Shaping a minibinder against an OB-fold protein

A tryptophan, with its broad ring and hydrogen-bonding NH, stands out on a β-strand of the target, a ChsH2 C-terminal OB-fold domain-containing protein from Actinomycetota.

The target sequence is: MLATDPHLFRLPGDGEDRPHLLGSYSAEAGLHFWPRRRRCPVTRTPVEDVELGPVGTLYAWTFLHVPRMGKVSFGDTGGYAVGQVDLPEGVRVQAPLVGSQHDWSIGDEMALTLFPVGTDDDGQELVTFRFEVVR

The starting minibinder, 68 residues long, is: MKLVITLDGKKTVYRIKDPELIQAIFDALMSDANPPGDKRALVEAKEDDGEEPVMSMEVPDKALKVLQ

Predicted structure:
Amino acid sequence: MLATDPHLFRLPGDGEDRPHLLGSYSAEAGLHFWPRRRRCPVTRTPVEDVELGPVGTLYAWTFLHVPRMGKVSFGDTGGYAVGQVDLPEGVRVQAPLVGSQHDWSIGDEMALTLFPVGTDDDGQELVTFRFEVVR
Amino acid sequence: MKLVITLDGKKTVYRIKDPELIQAIFDALMSDANPPGDKRALVEAKEDDGEEPVMSMEVPDKALKVLQ
């Protein structure tokens, strides 16, 4: 199992159910960032590597319904969803959502989860991350 | 195409011929700079004669200021 974007997120470790995002923390500014940076954009000082997530709050969402002009697999959801999720560290992350517009509402707790996207040339399962509703 | 906005049970319809403008409106509504609101608006893009949406979103009501 391999992450599609290993600079953006990591797979769950031992005893973990969920992936985590790979971000930065500027102690001088008191700010977090995602994706990772070498320097804070506010203070121009170095930052610390930190992990973000895996749980946040749904701020907004868009759902693209099944397209009429082609064949696109969306699994069983009838479309493609993108949400903006506010993490407790003050970072807003835009990412795909699991499910359909009937599964979530603004203000729901959303958690990072792995989503399969295929296999590489060596037969390793490739996974990305999405947000899903915490039940 | 038309853009149908439902807020407090009231519908507002915008007829928009340019599909790039539809996409720009959706991008603006999802902007992380939009202020939070107490109410939620459902925004749907539909074909002029269609009842089923091709794109839907839900945003805080204050985000609708981008249409003014």
């Amino acid at each position: 199992m391999l992450a599609t974007d290993p600079h953006l997120f990591r797979l769950p470790g031992d005893g973990e159910d969920r992936p985590h995002l790979l971000g930065s923390y500027s102690a001088e500014a008191g700010l977090h960032f995602w994706p990772r940076r070498r320097r804070c954009p506010v203070t121009r000082t170095p930052v610390e590597d930190v992990e973000l997530g895996p749980v946040g709050t749904l701020y907004a969402w868009t759902f693209l319904h099944v397209p009429r002009m082609g064949k696109v697999s969306f699994g069983d959801t009838g479309g493609y969803a993108v949400g903006q999720v506010d993490l407790p560290e003050g970072v807003r992350v835009q990412a795909p959502l699991v499910g359909s517009q009937h599964d979530w509402s603004i203000g729901d707790e959303m958690a990072l989860t792995l989503f399969p996207v295929g296999t590489d040339d060596d037969g390793q399962e490739l996974v990305t991350f999405r947000f899903e509703v915490v039940r | 195409m038309k853009l149908v906005i439902t807020l407090d049970g009231k519908k507002t319809v915008y007829r928009i011929k340019d599909p790039e403008l539809i996409q720009a409106i959706f991008d603006a509504l999802m902007s992380d700079a939009n202020p939070p609101g107490d109410k939620r608006a459902l925004v749907e893009a539909k074909e002029d004669d269609g009842e089923e949406p091709v794109m839907s979103m839900e945003v805080p009501d204050k985000a609708l200021k981008v249409l003014q």

Nothing here has been assayed: every structure and every effect on binding is a model's prediction. Substitutions are always in the binder, and each variant is built from and compared with the incumbent, the best design so far.

Would D32G/E47M help or hurt the interaction with the target? Neither, really, in the prediction, so the starting design stays. The substitutions remove acidic side chains from the binder's helix and a loop, but neither design settles convincingly on the target, leaving no contacts to compare.

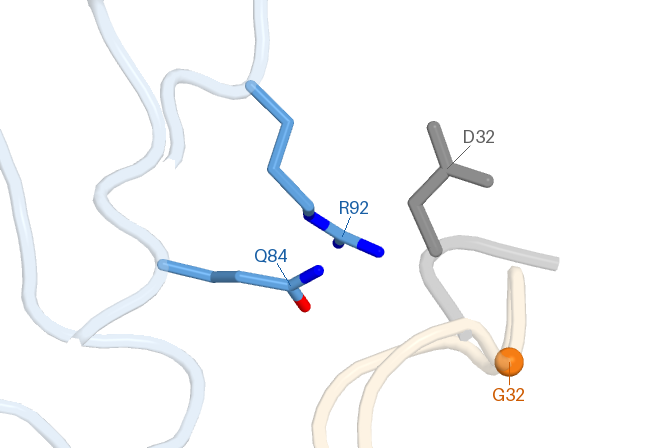
D32G near target Gln84 and Arg92, with the old side chain gray, the new one orange and target residues blue. The close-ups each come from a single predicted structure, whose polar contacts are dashed; the text goes by what most predictions agree on, which may be fewer bonds.

Does the N34Y/M55R variant enhance binding? No, it reduces predicted binding and is set aside. A loop gains an aromatic ring and the binder's fourth strand a positive charge, but the binder's placement remains too uncertain to show why this hurts.

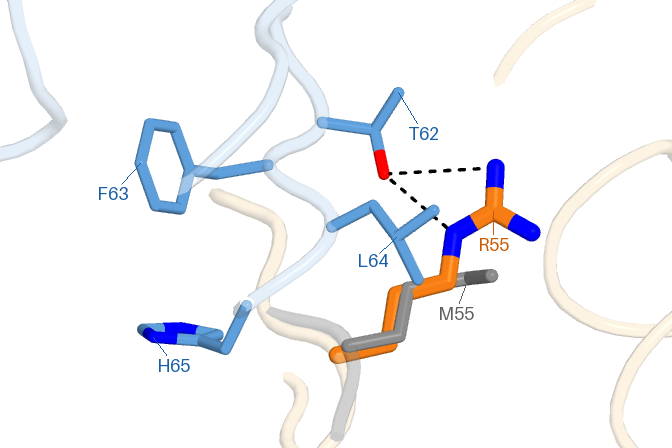
M55R beside target Thr62, Phe63, Leu64 and His65.

What is the binding consequence of F26L/E58Y? Reduced binding, as modelled. The helix loses a ring and the fourth strand trades an acid for one, again without a dependable arrangement to interpret.

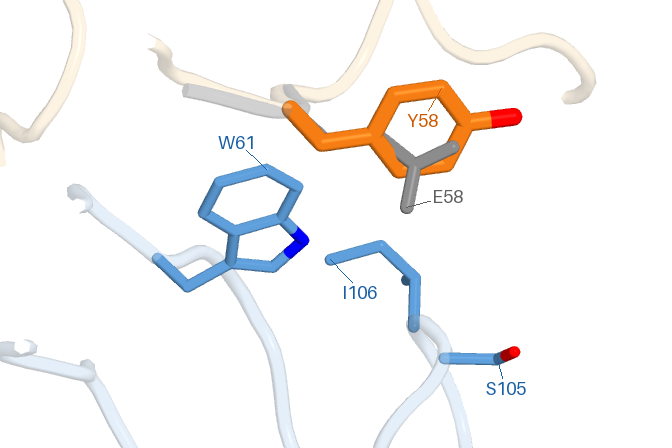
E58Y beside target Trp61, Ser105 and Ile106.

If the P36L/P53V variant were made, would it lose grip on the target? Yes, its grip is expected to loosen, and the starting design remains the incumbent. Replacing prolines may make the loops floppier, though no reliable contacts are available to support that idea.

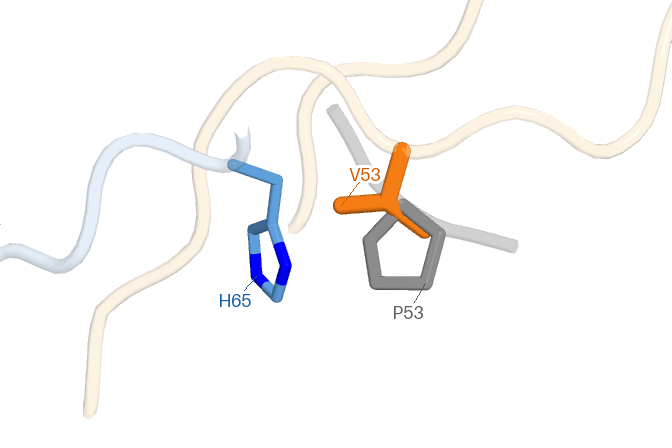
P53V beside target His65.

Would M30F/N34A help or hurt? Help, by a large predicted margin, and it becomes the incumbent. The binder now takes up a well-defined position. On its helix, Phe30 nestles against target Ala60, Trp61, Thr62, Val82, Gly83, Gln84 and Gln94, and forms a backbone hydrogen bond to Gln84. In the following loop, Ala34 makes a backbone hydrogen bond to target Tyr59. A flat, rigid ring plausibly suits this patch, where alanine and glycine leave room, better than flexible methionine, although the gain belongs to the pair of substitutions.

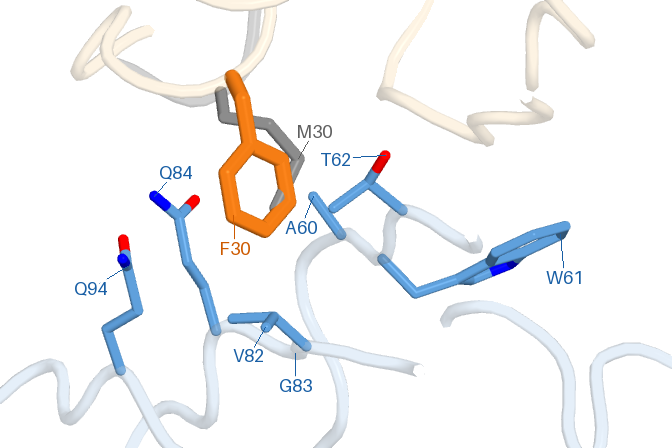
M30F among target Ala60, Trp61, Thr62, Val82, Gly83, Gln84 and Gln94.

Does F30S/P60G enhance binding? No, predicted binding falls sharply, and the binder no longer docks reliably. Serine is probably too small and polar to cover the patch under Phe30, while glycine removes the proline ring that rested against target Tyr59.

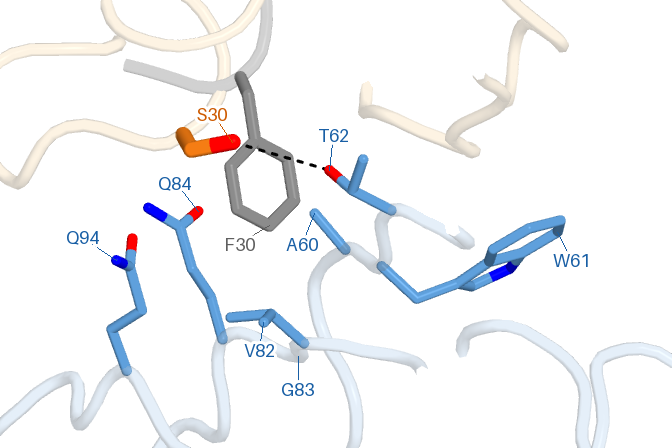
F30S with target Ala60, Trp61, Thr62, Val82, Gly83, Gln84 and Gln94.

What does R40N/E58R mean for binding? A large computed reduction, with no clear placement left. In the incumbent, Arg40 on the third strand lies against target Ile106 and hydrogen-bonds to its backbone. Binder Glu58 pairs backbone to backbone with target Trp61, also hydrogen-bonds to it through its side chain, and touches Trp61 and Ile106. Asparagine may be too short to stand in for Arg40, and arginine lacks glutamate's hydrogen-bond acceptors.

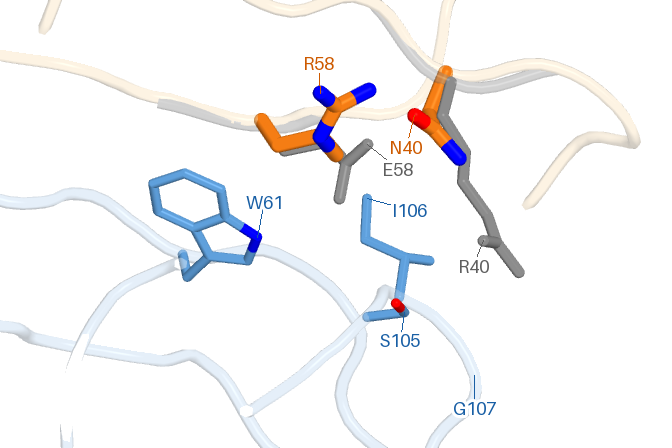
R40N/E58R near target Trp61, Ser105, Ile106 and Gly107.

Would a D32Y/M55R variant lose grip? No, its grip is predicted to tighten, and both substitutions are carried forward. Binder Asp32 only grazed target Tyr59 and Arg92, whereas Tyr32 makes a backbone hydrogen bond to Tyr59. Binder Met55 only brushed target Thr62, Phe63 and His65, whereas Arg55 hydrogen-bonds to Thr62. Either bond may contribute. M55R also appeared in an earlier losing pair, so a pair's outcome is no verdict on each member.

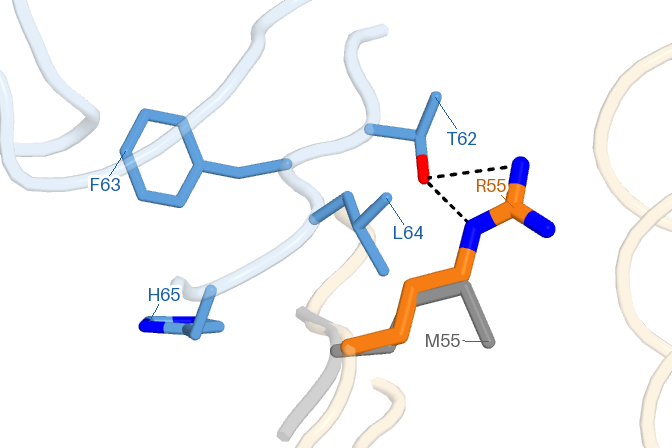
M55R alongside target Thr62, Phe63, Leu64 and His65.

Would P35L/R55M help or hurt? Hurt, and badly, according to the model, which no longer places the binder securely. Methionine cannot reproduce arginine's hydrogen bond to target Thr62. Binder Pro35 hardly meets target Tyr59, but its stiffness may hold the loop in shape.

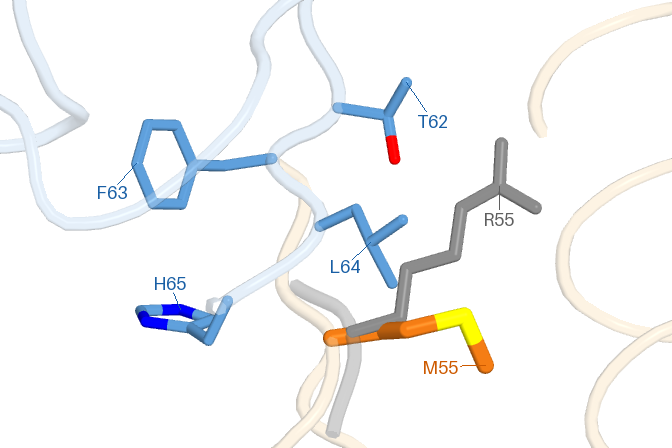
R55M beside target Thr62, Phe63, Leu64 and His65.

Does Y32P/P60N enhance binding? No, it reduces modelled binding. Binder position 32 switches its backbone hydrogen bond from target Tyr59 to Arg92. Binder Asn60 keeps the packing against Tyr59 and adds a hydrogen bond to it, and the backbone of binder Pro35 gains one too. These contacts do not explain the loss; perhaps proline strains the helix.

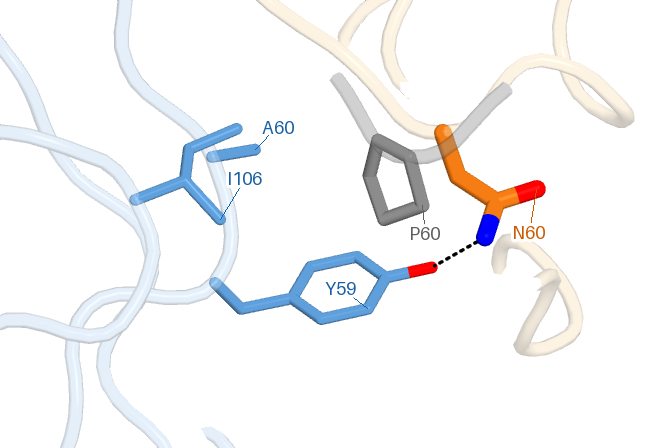
P60N beside target Tyr59, Ala60 and Ile106.

How does binding fare with S56Y/E58L? It is greatly reduced in the prediction, and the docking becomes uncertain. Binder Ser56 had fitted against target Trp61, with backbone hydrogen bonds to Thr62 and Phe63 and a side-chain bond to His65. Tyrosine may crowd this close strand pairing, while leucine gives up Glu58's side-chain bond to target Trp61.

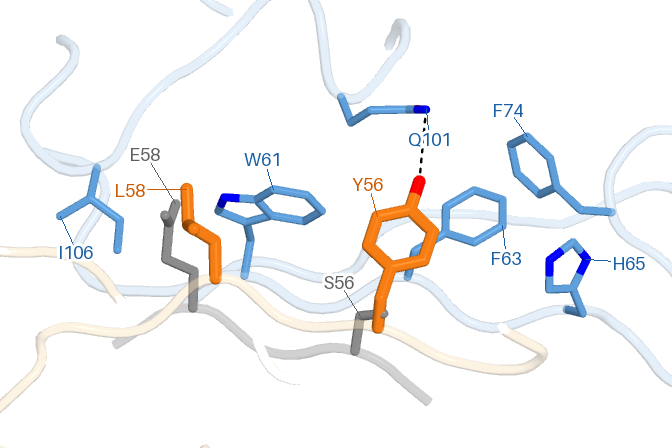
S56Y/E58L among target Trp61, Phe63, His65, Phe74, Gln101 and Ile106.

If F30Y/L42Y were made, would it lose grip? Yes, its grip is expected to loosen greatly. Binder Tyr42 stays against target Trp61 and adds a hydrogen bond to Gln101, while binder Tyr30 and Glu58 gain bonds to the backbones of target Val82 and Ile106, respectively. However, position 30 loses its packing against target Val82, Gly83 and Gln94, and binder Ser56 its packing against Trp61. The new hydrogen bonds apparently fail to repay a poorer fit.

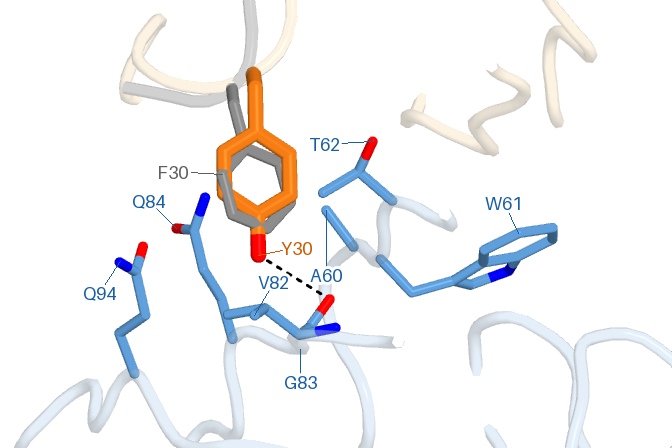
F30Y among target Ala60, Trp61, Thr62, Val82, Gly83, Gln84 and Gln94.

Would A33G/E58Q help or hurt? Help, with a large computed gain that makes it the incumbent. The contacts do not show why. Gly33, like alanine, only skims target Tyr59 and Arg92, and Gln58 keeps glutamate's contacts with target Trp61 and Ile106. Glycine may ease the turn out of the helix, and a neutral amide may be easier than an acid to bury beside those nonpolar side chains.

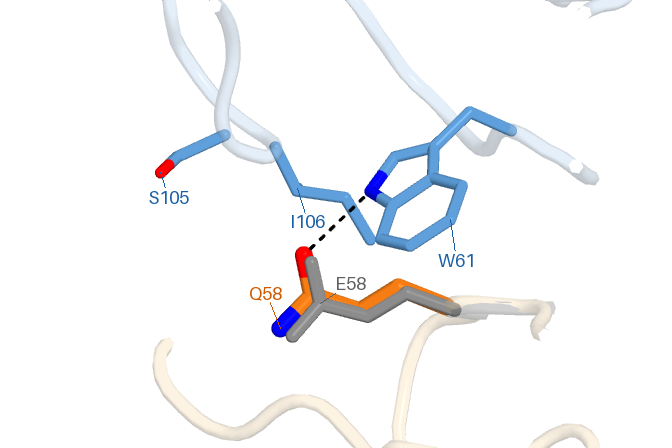
E58Q beside target Trp61, Ser105 and Ile106.

Does A34V/M57T enhance binding? No, predicted binding drops steeply and the binder has no settled position. Ala34 had offered a backbone hydrogen bond to target Tyr59, and Met57 had leaned on target Thr62. Both replacements branch close to the backbone, so valine may cramp the loop while threonine lacks methionine's reach.

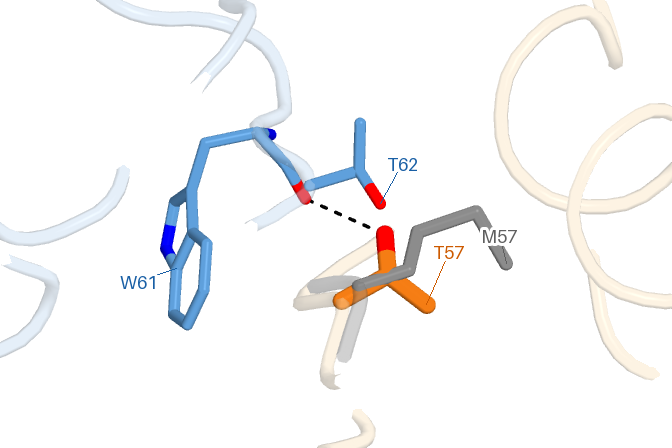
M57T beside target Trp61 and Thr62.

What is the consequence of F30R/A34M? Much weaker modelled binding, with no trustworthy docking. Arginine probably pays heavily for bringing a charge into the patch that Phe30 covered, and methionine may disturb the loop's backbone bond to target Tyr59.

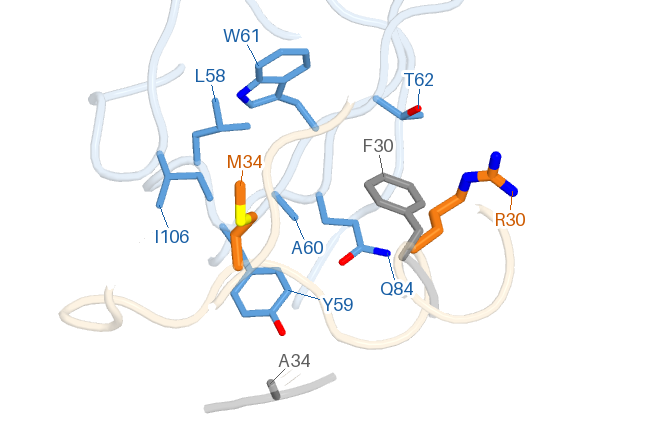
F30R/A34M, laid onto the incumbent's pose, near target Tyr59, Ala60, Trp61, Thr62 and Gln84.

Would a K2R/G33A variant lose grip? Yes, its predicted grip loosens greatly, though the contacts look unchanged. Position 2, on the binder's first strand, has no lasting contact with the target, and position 33 still only skims target Tyr59 and Arg92. This hints that Gly33 matters for loop shape, but an effect of K2R cannot be excluded.

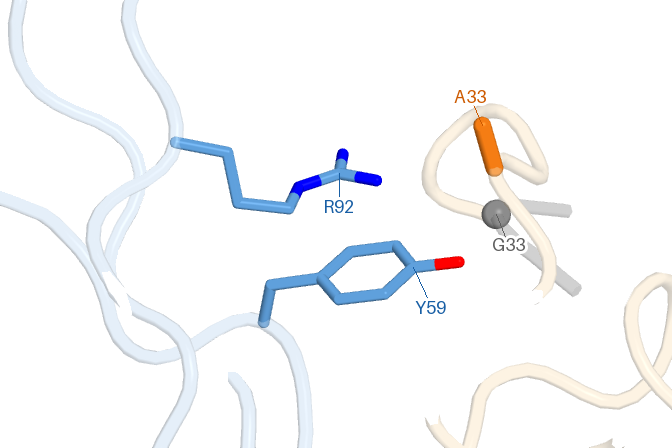
G33A near target Tyr59 and Arg92.

Would A34M/R55L help or hurt? Hurt, severely in the model, so the incumbent stays. Met34 keeps the backbone bond to target Tyr59. Arg55 by now only brushes the target from Thr62 to His65, whereas Leu55 packs against Leu64, and binder Ser56 gains packing against His65. The contacts leave the loss unexplained.

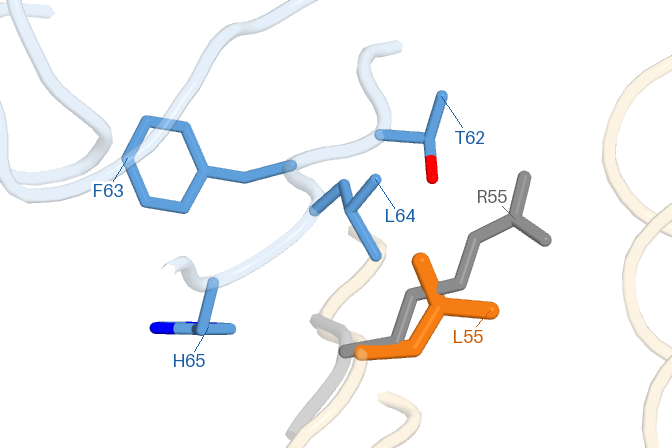
R55L beside target Thr62, Phe63, Leu64 and His65.

The best design overall carries M30F/D32Y/A33G/N34A/M55R/E58Q. Its interface is confidently modelled, and it is predicted to bind far better than the starting design.

Its sequence is: MKLVITLDGKKTVYRIKDPELIQAIFDALFSYGAPPGDKRALVEAKEDDGEEPVRSMQVPDKALKVLQ

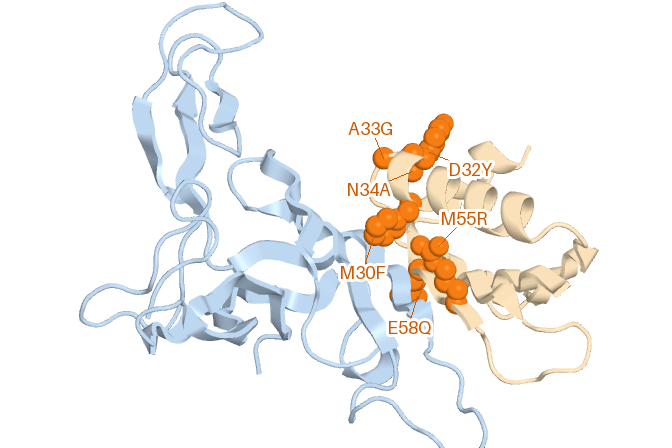
The final complex, with the target pale blue, the binder pale orange and side chains that differ from the start as orange spheres.

What, then, does this target want? The predictions favor phenylalanine at binder position 30, covering the patch around target Ala60 and Gly83, and a strand whose Val54, Ser56 and Gln58 pair with the backbones of target His65, Phe63 and Trp61. Along that strand they favor a small polar side chain at 56, methionine at 57 against target Thr62, a neutral amide at 58 and, with less clear reason, arginine at 55. Around it, binder Arg40 reaches target Ile106, Leu42 meets target Trp61, Pro53 meets target His65, and Pro36 and Pro60 rest on target Tyr59. The loop after the helix fares best with small residues, Gly33 and Ala34.

The predictions disfavor variants with a small, charged or hydroxyl-bearing side chain at 30, proline at 32, bulk at 34 or 56, or arginine or leucine at 58. Because the substitutions come in pairs, each single-position preference is an inference. Added hydrogen bonds or packing alone do not ensure better predicted binding.